Researcher: The site on this actinomycete Peptidase M23 mixes hydrophobic side chains with polar backbone groups, so a binder has to cover the former without leaving the latter short of hydrogen bonds. The binder is a nanobody, and both chains are numbered sequentially.

Target: MPRADQVLTAQEGIKLANACTTKKSDPSWHWMGNYGSVYDVVNVANSRGVGVGGLVTIPNASGGGLIPTFMYY

Starting nanobody: EVQLLESGGGEVQPGGSLRLSCAASGFTFSKSLMSWYRQAPGKQREWVSTIANEGHAIYAESVKGRFTISRDNAKNTLYLQMSSLRAEDTAVYYCAKSSGGIKSLDDLQLNVDYWGQGTLVTVKP

The predicted pose of the binder on its target:
């Protein structure tokens, strides 16, 4: 699980999302780290098949343009 | 019907502490992403903190180290422990059930499904 202040590249986020062995019948919200652009967030979400309804971002949460992200999978 | 009922607001001296509670009903609280927001008079509502169902939490920079969000999934209750309160913390505090969603690549605002009624916190000057 990423630290609260950890920044990930899309590639790191994809590895994190795909390494999870969570049962698909019992999904939960996962902390996915902070990203530098929304395109990185979308790439991570798509890699696990996380649709728009399973994605929460909190824009401007810390300033500096980083995007804190949770995903439901 | 979803309900979010905040309590615990009041007046406090600078440096003081308060604990806010939010009683939730009408949805599966233990699987929900929950947040606190606040709105000072004449200002836009701002995000304070968010907690995932397993307990991982993130905070706005202005409250890090002073506020702690927590949840009790057995009691369907969300909490905000506030300490080292300052005048700028004066606001109506809202419990929120967040949902996923990005409306567009240019609009990254967090979607809130439901808002509570709010509880007023006043930090005296």
């Amino acid at each position: 699980m990423p630290r609260a202040d950890q920044v990930l590249t899309a590639q790191e986020g994809i590895k994190l999302a795909n390494a999870c062995t969570t049962k698909k019948s019992d999904p939960s919200w996962h902390w996915m780290g902070n990203y530098g652009s929304v395109y990185d967030v979308v790439n991570v979400a798509n890699s696990r098949g996380v649709g728009v309804g399973g994605l929460v971002t909190i824009p401007n949460a810390s300033g500096g343009g980083l995007i804190p992200t949770f995903m439901y999978y | 019907e979803v309900q979010l009922l905040e309590s615990g607001g009041g007046e406090v001296q600078p440096g003081g502490s308060l604990r806010l509670s939010c009683a939730a009903s009408g949805f599966t609280f233990s699987k929900s992403l929950m947040s606190w927001y606040r709105q000072a008079p004449g200002k836009q509502r701002e995000w304070v903190s968010t907690i995932a169902n397993e307990g991982h939490a993130i905070y706005a920079e202005s409250v890090k180290g002073r506020f702690t969000i927590s949840r009790d999934n057995a009691k369907n209750t969300l909490y905000l422990q506030m300490s080292s309160l300052r005048a700028e913390d004066t606001a109506v505090y809202y419990c929120a059930k967040s949902s996923g969603g990005i409306k567009s690549l240019d609009d990254l605002q967090l979607n809130v499904d439901y808002w509570g009624q709010g509880t007023l916190v006043t930090v005296k000057p």

Modeller: The structures and outcomes here are all computed rather than measured, and real binding may differ. Each mutant is compared with the parent, meaning the best design so far.

Researcher: How would you classify valine in place of the binder's Leu105, in CDR3: affinity-enhancing, affinity-reducing or neutral?

Modeller: Neutral, by prediction, so the parent stays. Leucine rests against Val42 on a target helix. Valine is shorter, but the mutant cannot be placed reliably, so whether that contact survives is unknown.

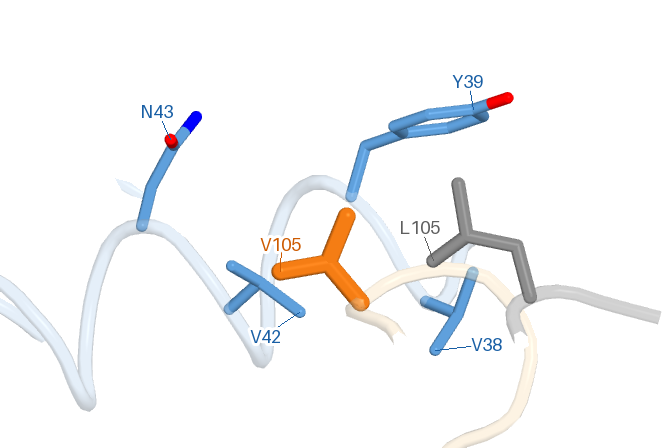
Valine in place of Leu105, laid onto the parent's pose near target Val38 and Val42, with the old side chain gray, the new one orange and target residues blue. Here and below, any dashes link polar atoms that lie close in one sampled model; the text counts only contacts that most of the models share.

Researcher: Does methionine in place of Ile102, in CDR3, reduce the binder's affinity?

Modeller: No, predicted affinity seems steady, and isoleucine stays. The side chain trades target Leu55 for Val52, while binder His56 picks up target Ala4. One hydrophobic contact apparently substitutes for another.

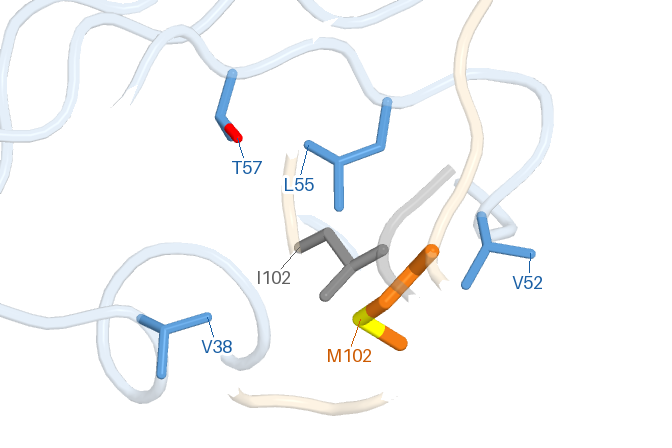
Methionine in place of Ile102, with target Val52 and Leu55.

Researcher: Is binding diminished with leucine in place of Lys31, in CDR1?

Modeller: No, it is predicted to be undiminished, and the parent is kept. The salt bridge to target Asp26 goes, but the residue's backbone bonds to target Trp29, and binder Ile58 meets target Ala4. These gains may offset the loss.

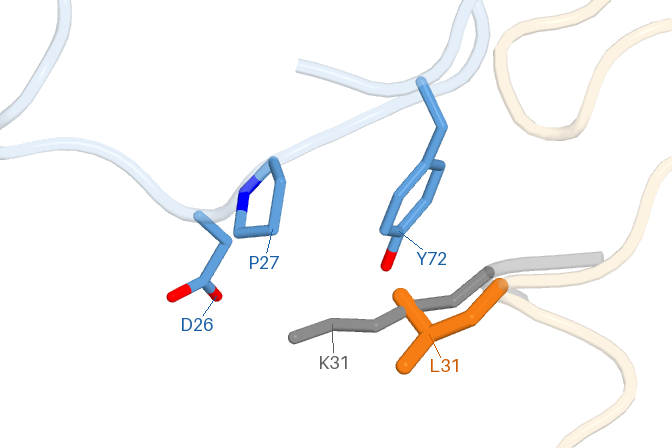
Leucine in place of Lys31, with target Asp26 and Pro27.

Researcher: Should I expect alanine in place of Leu110, in CDR3, to boost binding?

Modeller: Yes, a boost is predicted, and this mutant becomes the parent. Leucine lies against target Val56 and Ile58, whereas alanine makes a backbone-to-backbone hydrogen bond with Thr57 between them. The smaller side chain may let the loop settle against that strand.

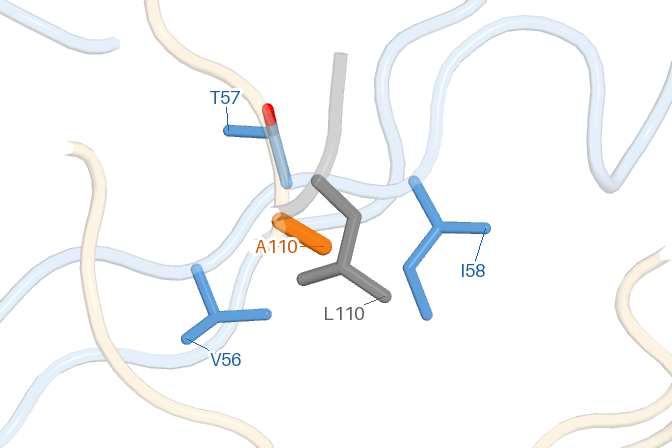
Alanine in place of Leu110, with target Val56, Thr57 and Ile58.

Researcher: How would you classify tyrosine in place of Gly101, in CDR3?

Modeller: Affinity-reducing in the prediction, so glycine stays. Its backbone pairs with those of target Val52 and Leu55. A bulky ring might disturb that close approach, though the mutant's position is too uncertain to tell.

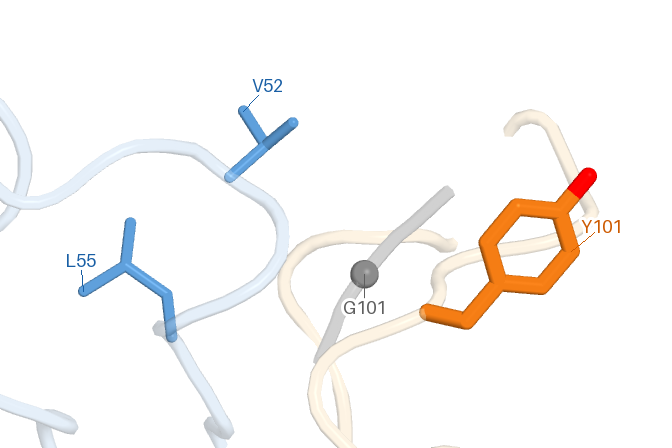
Tyrosine in place of Gly101, laid onto the parent's pose beside target Val52 and Leu55.

Researcher: Do tryptophan in place of Ser32, in CDR1, and asparagine in place of His56, in CDR2, together reduce affinity?

Modeller: Yes, computed affinity seems to decrease, and neither is kept. In the parent, serine only grazes target Trp29, while histidine lies against target Met1 and Trp31 and hydrogen-bonds to the latter. The mutant has no dependable structure, and either change could be responsible.

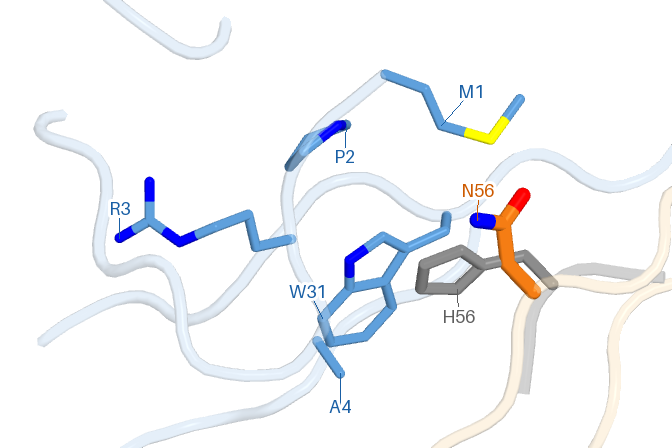
Asparagine in place of His56, with target Met1 and Trp31.

Researcher: Is binding diminished with phenylalanine in place of the binder's His56?

Modeller: No, it is predicted to be enhanced, and phenylalanine is carried forward. The hydrogen bond to target Trp31 is lost, but the new ring touches Ala4 as well as Met1 and Trp31. This largely nonpolar patch seems to value a hydrophobic ring above that bond.

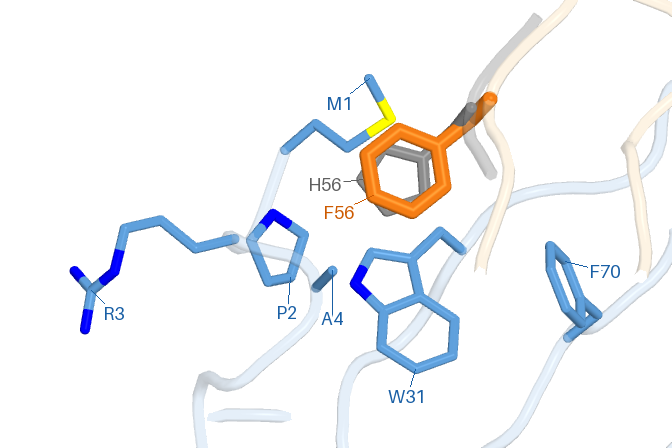
Phenylalanine in place of His56, with target Met1, Ala4 and Trp31.

Researcher: Should I expect a boost from tryptophan in place of the binder's Ile58, in CDR2?

Modeller: No, expect a steep decline, so isoleucine stays. It nestles among target Ala4, Trp31 and Phe70, where a double ring is probably too large. Crowding is only an inference, since no trustworthy arrangement emerges for the mutant.

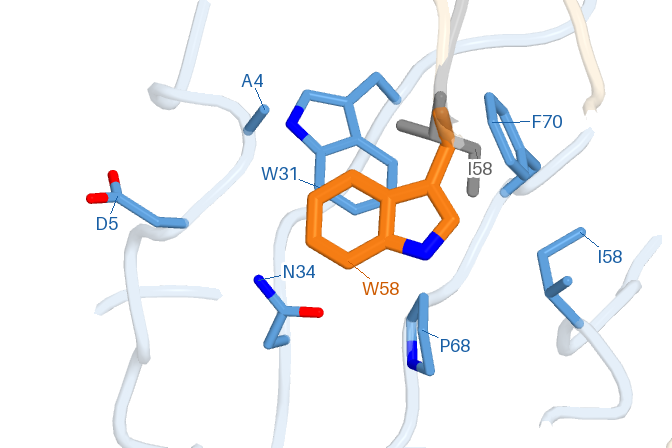
Tryptophan in place of binder Ile58, with target Ala4, Trp31 and Phe70.

Researcher: How does valine in place of the binder's Phe56 classify?

Modeller: As affinity-reducing, by prediction, and phenylalanine remains. Valine keeps target Met1 and Trp31 but misses Ala4, suggesting it covers too little of the patch. Elsewhere, binder Gln109 gains target Pro59, while binder Lys31 and Ile102 lose their respective contacts with target Trp29 and Leu55.

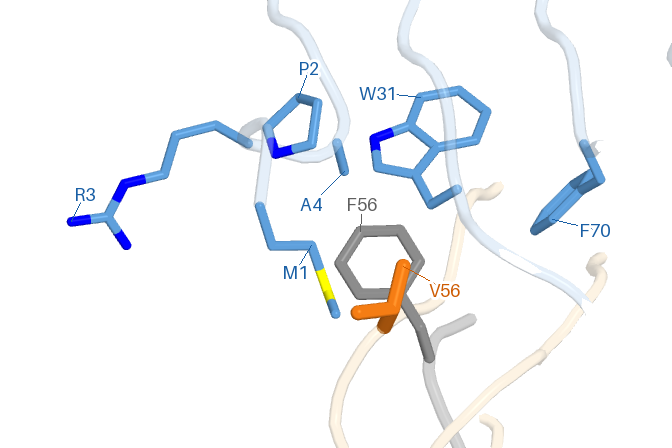
Valine in place of Phe56, with target Met1, Ala4 and Trp31.

Researcher: Does phenylalanine in place of Ala57, in CDR2, reduce affinity?

Modeller: Yes, predicted affinity seems to fall sharply, so alanine is retained. It only brushes target Ala4, and the mutant cannot be positioned with confidence. The contacts do not explain so large a loss.

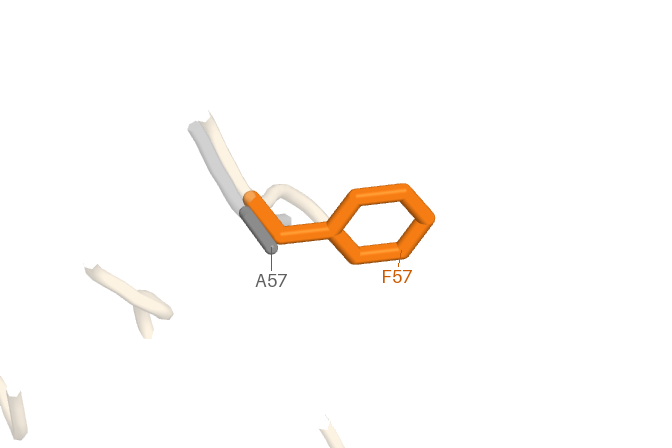
Phenylalanine in place of Ala57, with no target residue near enough to draw.

Researcher: With Phe56 now in the parent, is binding diminished by tyrosine in place of the binder's Gly101?

Modeller: Yes, modelled binding is diminished, and glycine stays. Tyrosine leans on target Val52, but both backbone hydrogen bonds, to Val52 and Leu55, disappear. The ring's contact seems a poor exchange for them.

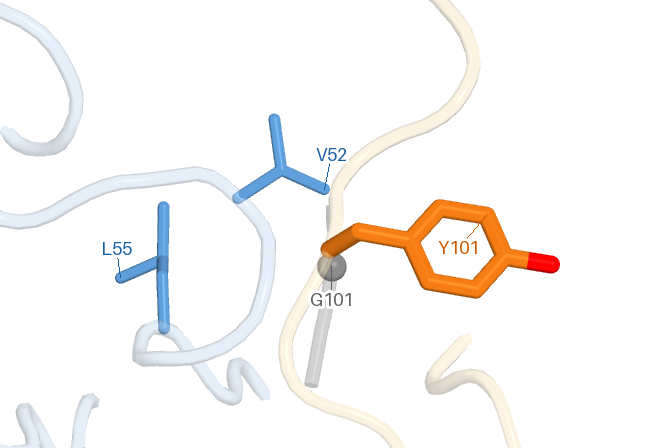
Tyrosine in place of Gly101, with target Val52 and Leu55.

Researcher: Should I expect a boost from leucine in place of Ser98 together with alanine in place of Ser99, both in CDR3?

Modeller: Yes, a large boost is predicted, and both enter the parent. Ser98 has no stable target contact and Ser99 skims target Leu55 and Val56; their replacements merely skim Val56. Binder Leu108 gains a backbone hydrogen bond to target Thr57, while binder Lys31, Asn53 and Ile102 lose contacts with target Trp29, Ser28 and Leu55, respectively. That hardly explains the gain. Less polar residues may help shape the loop, but neither change can be credited alone.

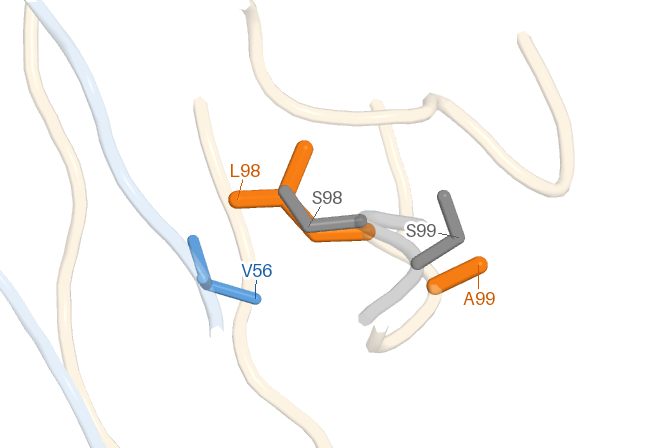
Leucine in place of Ser98 and alanine in place of Ser99, with target Val56.

Researcher: How would you classify isoleucine in place of the binder's Gly101?

Modeller: Affinity-reducing, as computed, so it is not kept. Both backbone bonds survive, and isoleucine adds packing against target Leu55. Contacts appear elsewhere too, but binder Ile102 and Leu108 both lose their hold on target Thr57. Taken with tyrosine, this suggests that a bulky side chain here upsets how CDR3 lies along the strand.

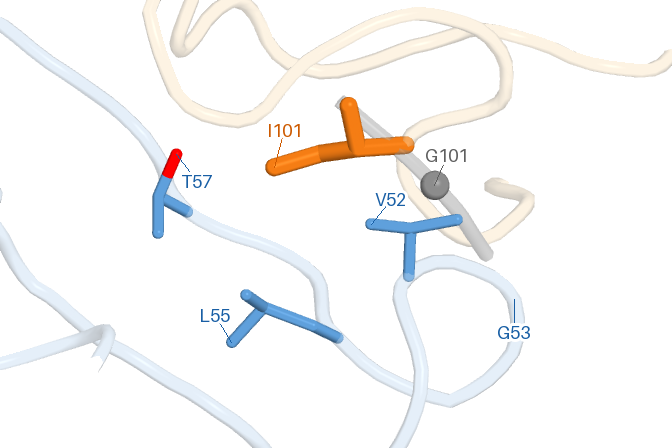
Isoleucine in place of Gly101, with target Val52, Leu55 and Thr57.

Researcher: Does tyrosine in place of Ala52, in CDR2, reduce affinity?

Modeller: Yes, modelled affinity seems to decrease, and alanine stays. Alanine touches only target Phe70; tyrosine adds Met1, Trp29, His30 and Trp31 and bonds to the Trp29 backbone. However, binder Asn53 loses its own bond to that backbone, and binder Lys31 its bond to target Pro27. The ring may win its contacts by displacing its neighbours.

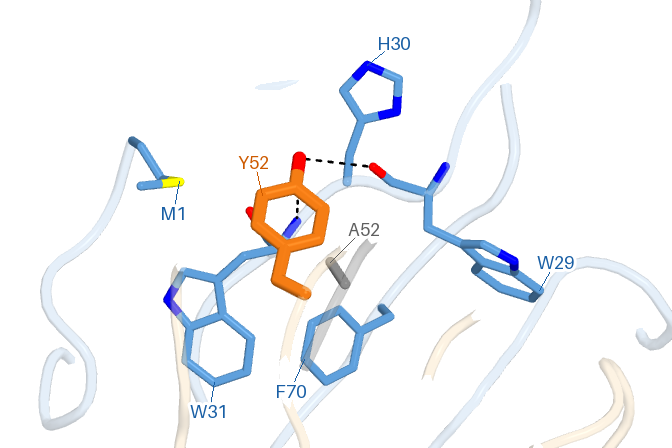
Tyrosine in place of Ala52, with target Trp29, Trp31 and Phe70.

Researcher: Is binding diminished with phenylalanine in place of Leu33, in CDR1?

Modeller: Yes, greatly diminished in the prediction, so leucine remains. Both residues contact target Trp29, Val56 and Phe70, but with phenylalanine the nanobody shifts. Despite new contacts elsewhere, binder Lys31 loses target Asp26 and Pro27, and binder Thr50 loses target Phe70. The larger ring probably fits only by moving the whole interface.

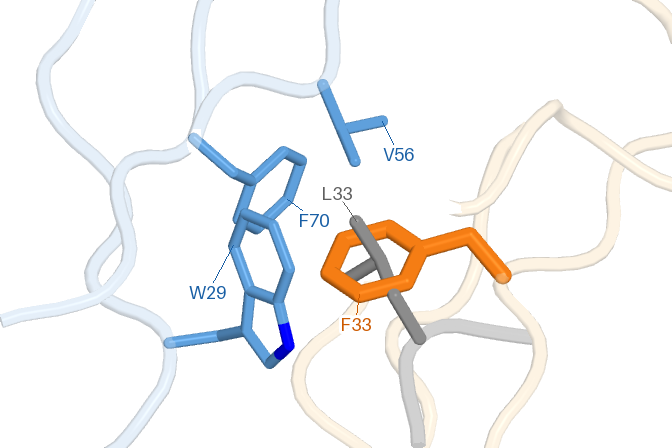
Phenylalanine in place of Leu33, with target Trp29, Val56 and Phe70.

Researcher: Should I expect leucine in place of Gly100, plus leucine in place of Ala110, both in CDR3, to boost binding?

Modeller: No, expect a large decline, and the parent stands. Glycine lightly touches several target residues, whereas Leu100 presses on two of them, Trp29 and Gly53. Leu110 keeps the backbone bond to target Thr57 and adds target Ile58. Other contacts form, but binder Gly101, Ile102 and Leu105 lose target Val52, Thr57 and Val38, respectively, as though added bulk unseats the loop. Leucine is also less favoured at 110 in the earlier comparison, so the share due to Leu100 is unclear.

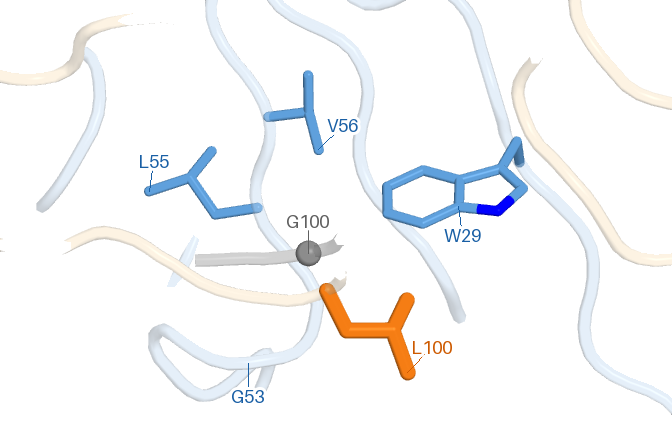
Leucine in place of Gly100, with target Trp29 and Gly53.

Researcher: How would you classify threonine in place of Asn53, in CDR2, combined with glutamate in place of Leu98, in CDR3?

Modeller: Predicted to be affinity-reducing, so neither is adopted. Threonine preserves the bond to the target's Trp29 backbone and adds packing there, while glutamate, like leucine, scarcely reaches target Val56. Binder Ile102, Leu105 and Leu108 lose packing against target Thr57, Val38 and Ile67, respectively. A charge at 98 might unsettle CDR3, but the two effects cannot be separated.

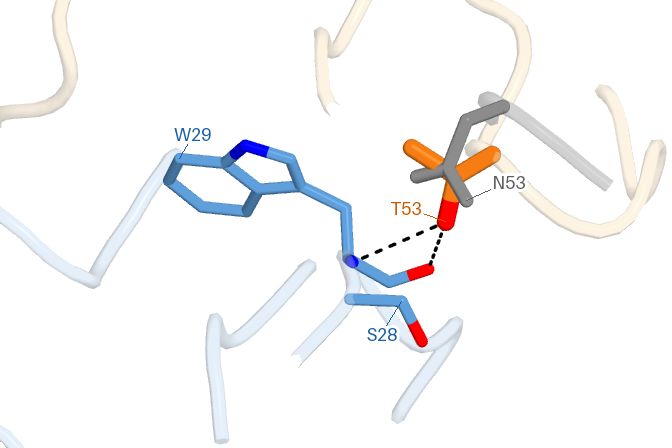
Threonine in place of Asn53, with target Ser28 and Trp29.

Researcher: Do arginine in place of Lys31 and methionine in place of Phe56 together reduce the binder's affinity?

Modeller: Yes, predicted affinity seems to decrease, and the parent is kept. Arginine retains the salt bridge to target Asp26 and the bond to Pro27, and methionine still meets target Met1, Ala4 and Trp31. Only binder Ile102 loses a contact, with target Thr57, which explains little. Either new side chain could fit less well.

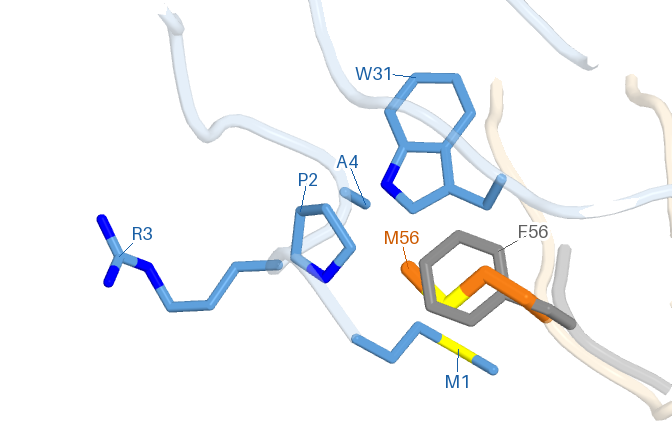
Methionine in place of Phe56, with target Met1, Ala4 and Trp31.

Researcher: Which design ranks highest overall?

Modeller: The one with phenylalanine in place of His56, leucine in place of Ser98, alanine in place of Ser99 and alanine in place of Leu110. It is predicted to bind far better than the start, and its interface is modelled with confidence.

Its sequence is: EVQLLESGGGEVQPGGSLRLSCAASGFTFSKSLMSWYRQAPGKQREWVSTIANEGFAIYAESVKGRFTISRDNAKNTLYLQMSSLRAEDTAVYYCAKLAGGIKSLDDLQANVDYWGQGTLVTVKP

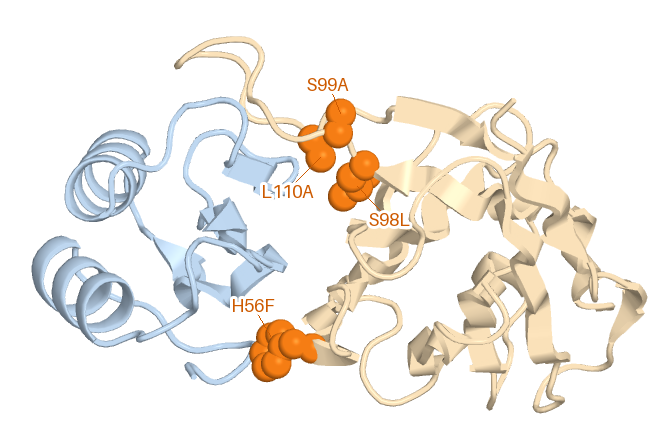
The whole final complex, with the target pale blue, the binder pale orange and side chains that differ from the start as orange spheres.

Researcher: What does this target want from a binder?

Modeller: The predictions favour closely sized hydrophobic residues over the target's Trp29, Trp31 and Phe70. On the binder, that means leucine at 33, alanine at 52, isoleucine at 58 and a nonpolar ring at 56, supported by Trp47 and Thr50 against target Ile58. Binder Lys31 and Asn53 supply polar contacts, although the salt bridge appears dispensable in the starting design.

In CDR3, they favour glycine at 101 and alanine at 110, small residues whose backbones pair with target Val52, Leu55 and Thr57, together with the Leu98 and Ala99 combination. Binder Ile102, Leu105 and Leu108 add hydrophobic packing, and the first two tolerate similar replacements in the starting design.

They disfavour large aromatic rings at binder positions 33, 52, 57 and 58, and bulk at 101. More tentatively, because each comes paired with another change, they argue against leucine at 100 and glutamate at 98. Extra packing here seems a poor bargain when it costs hydrogen bonds to the target's backbone.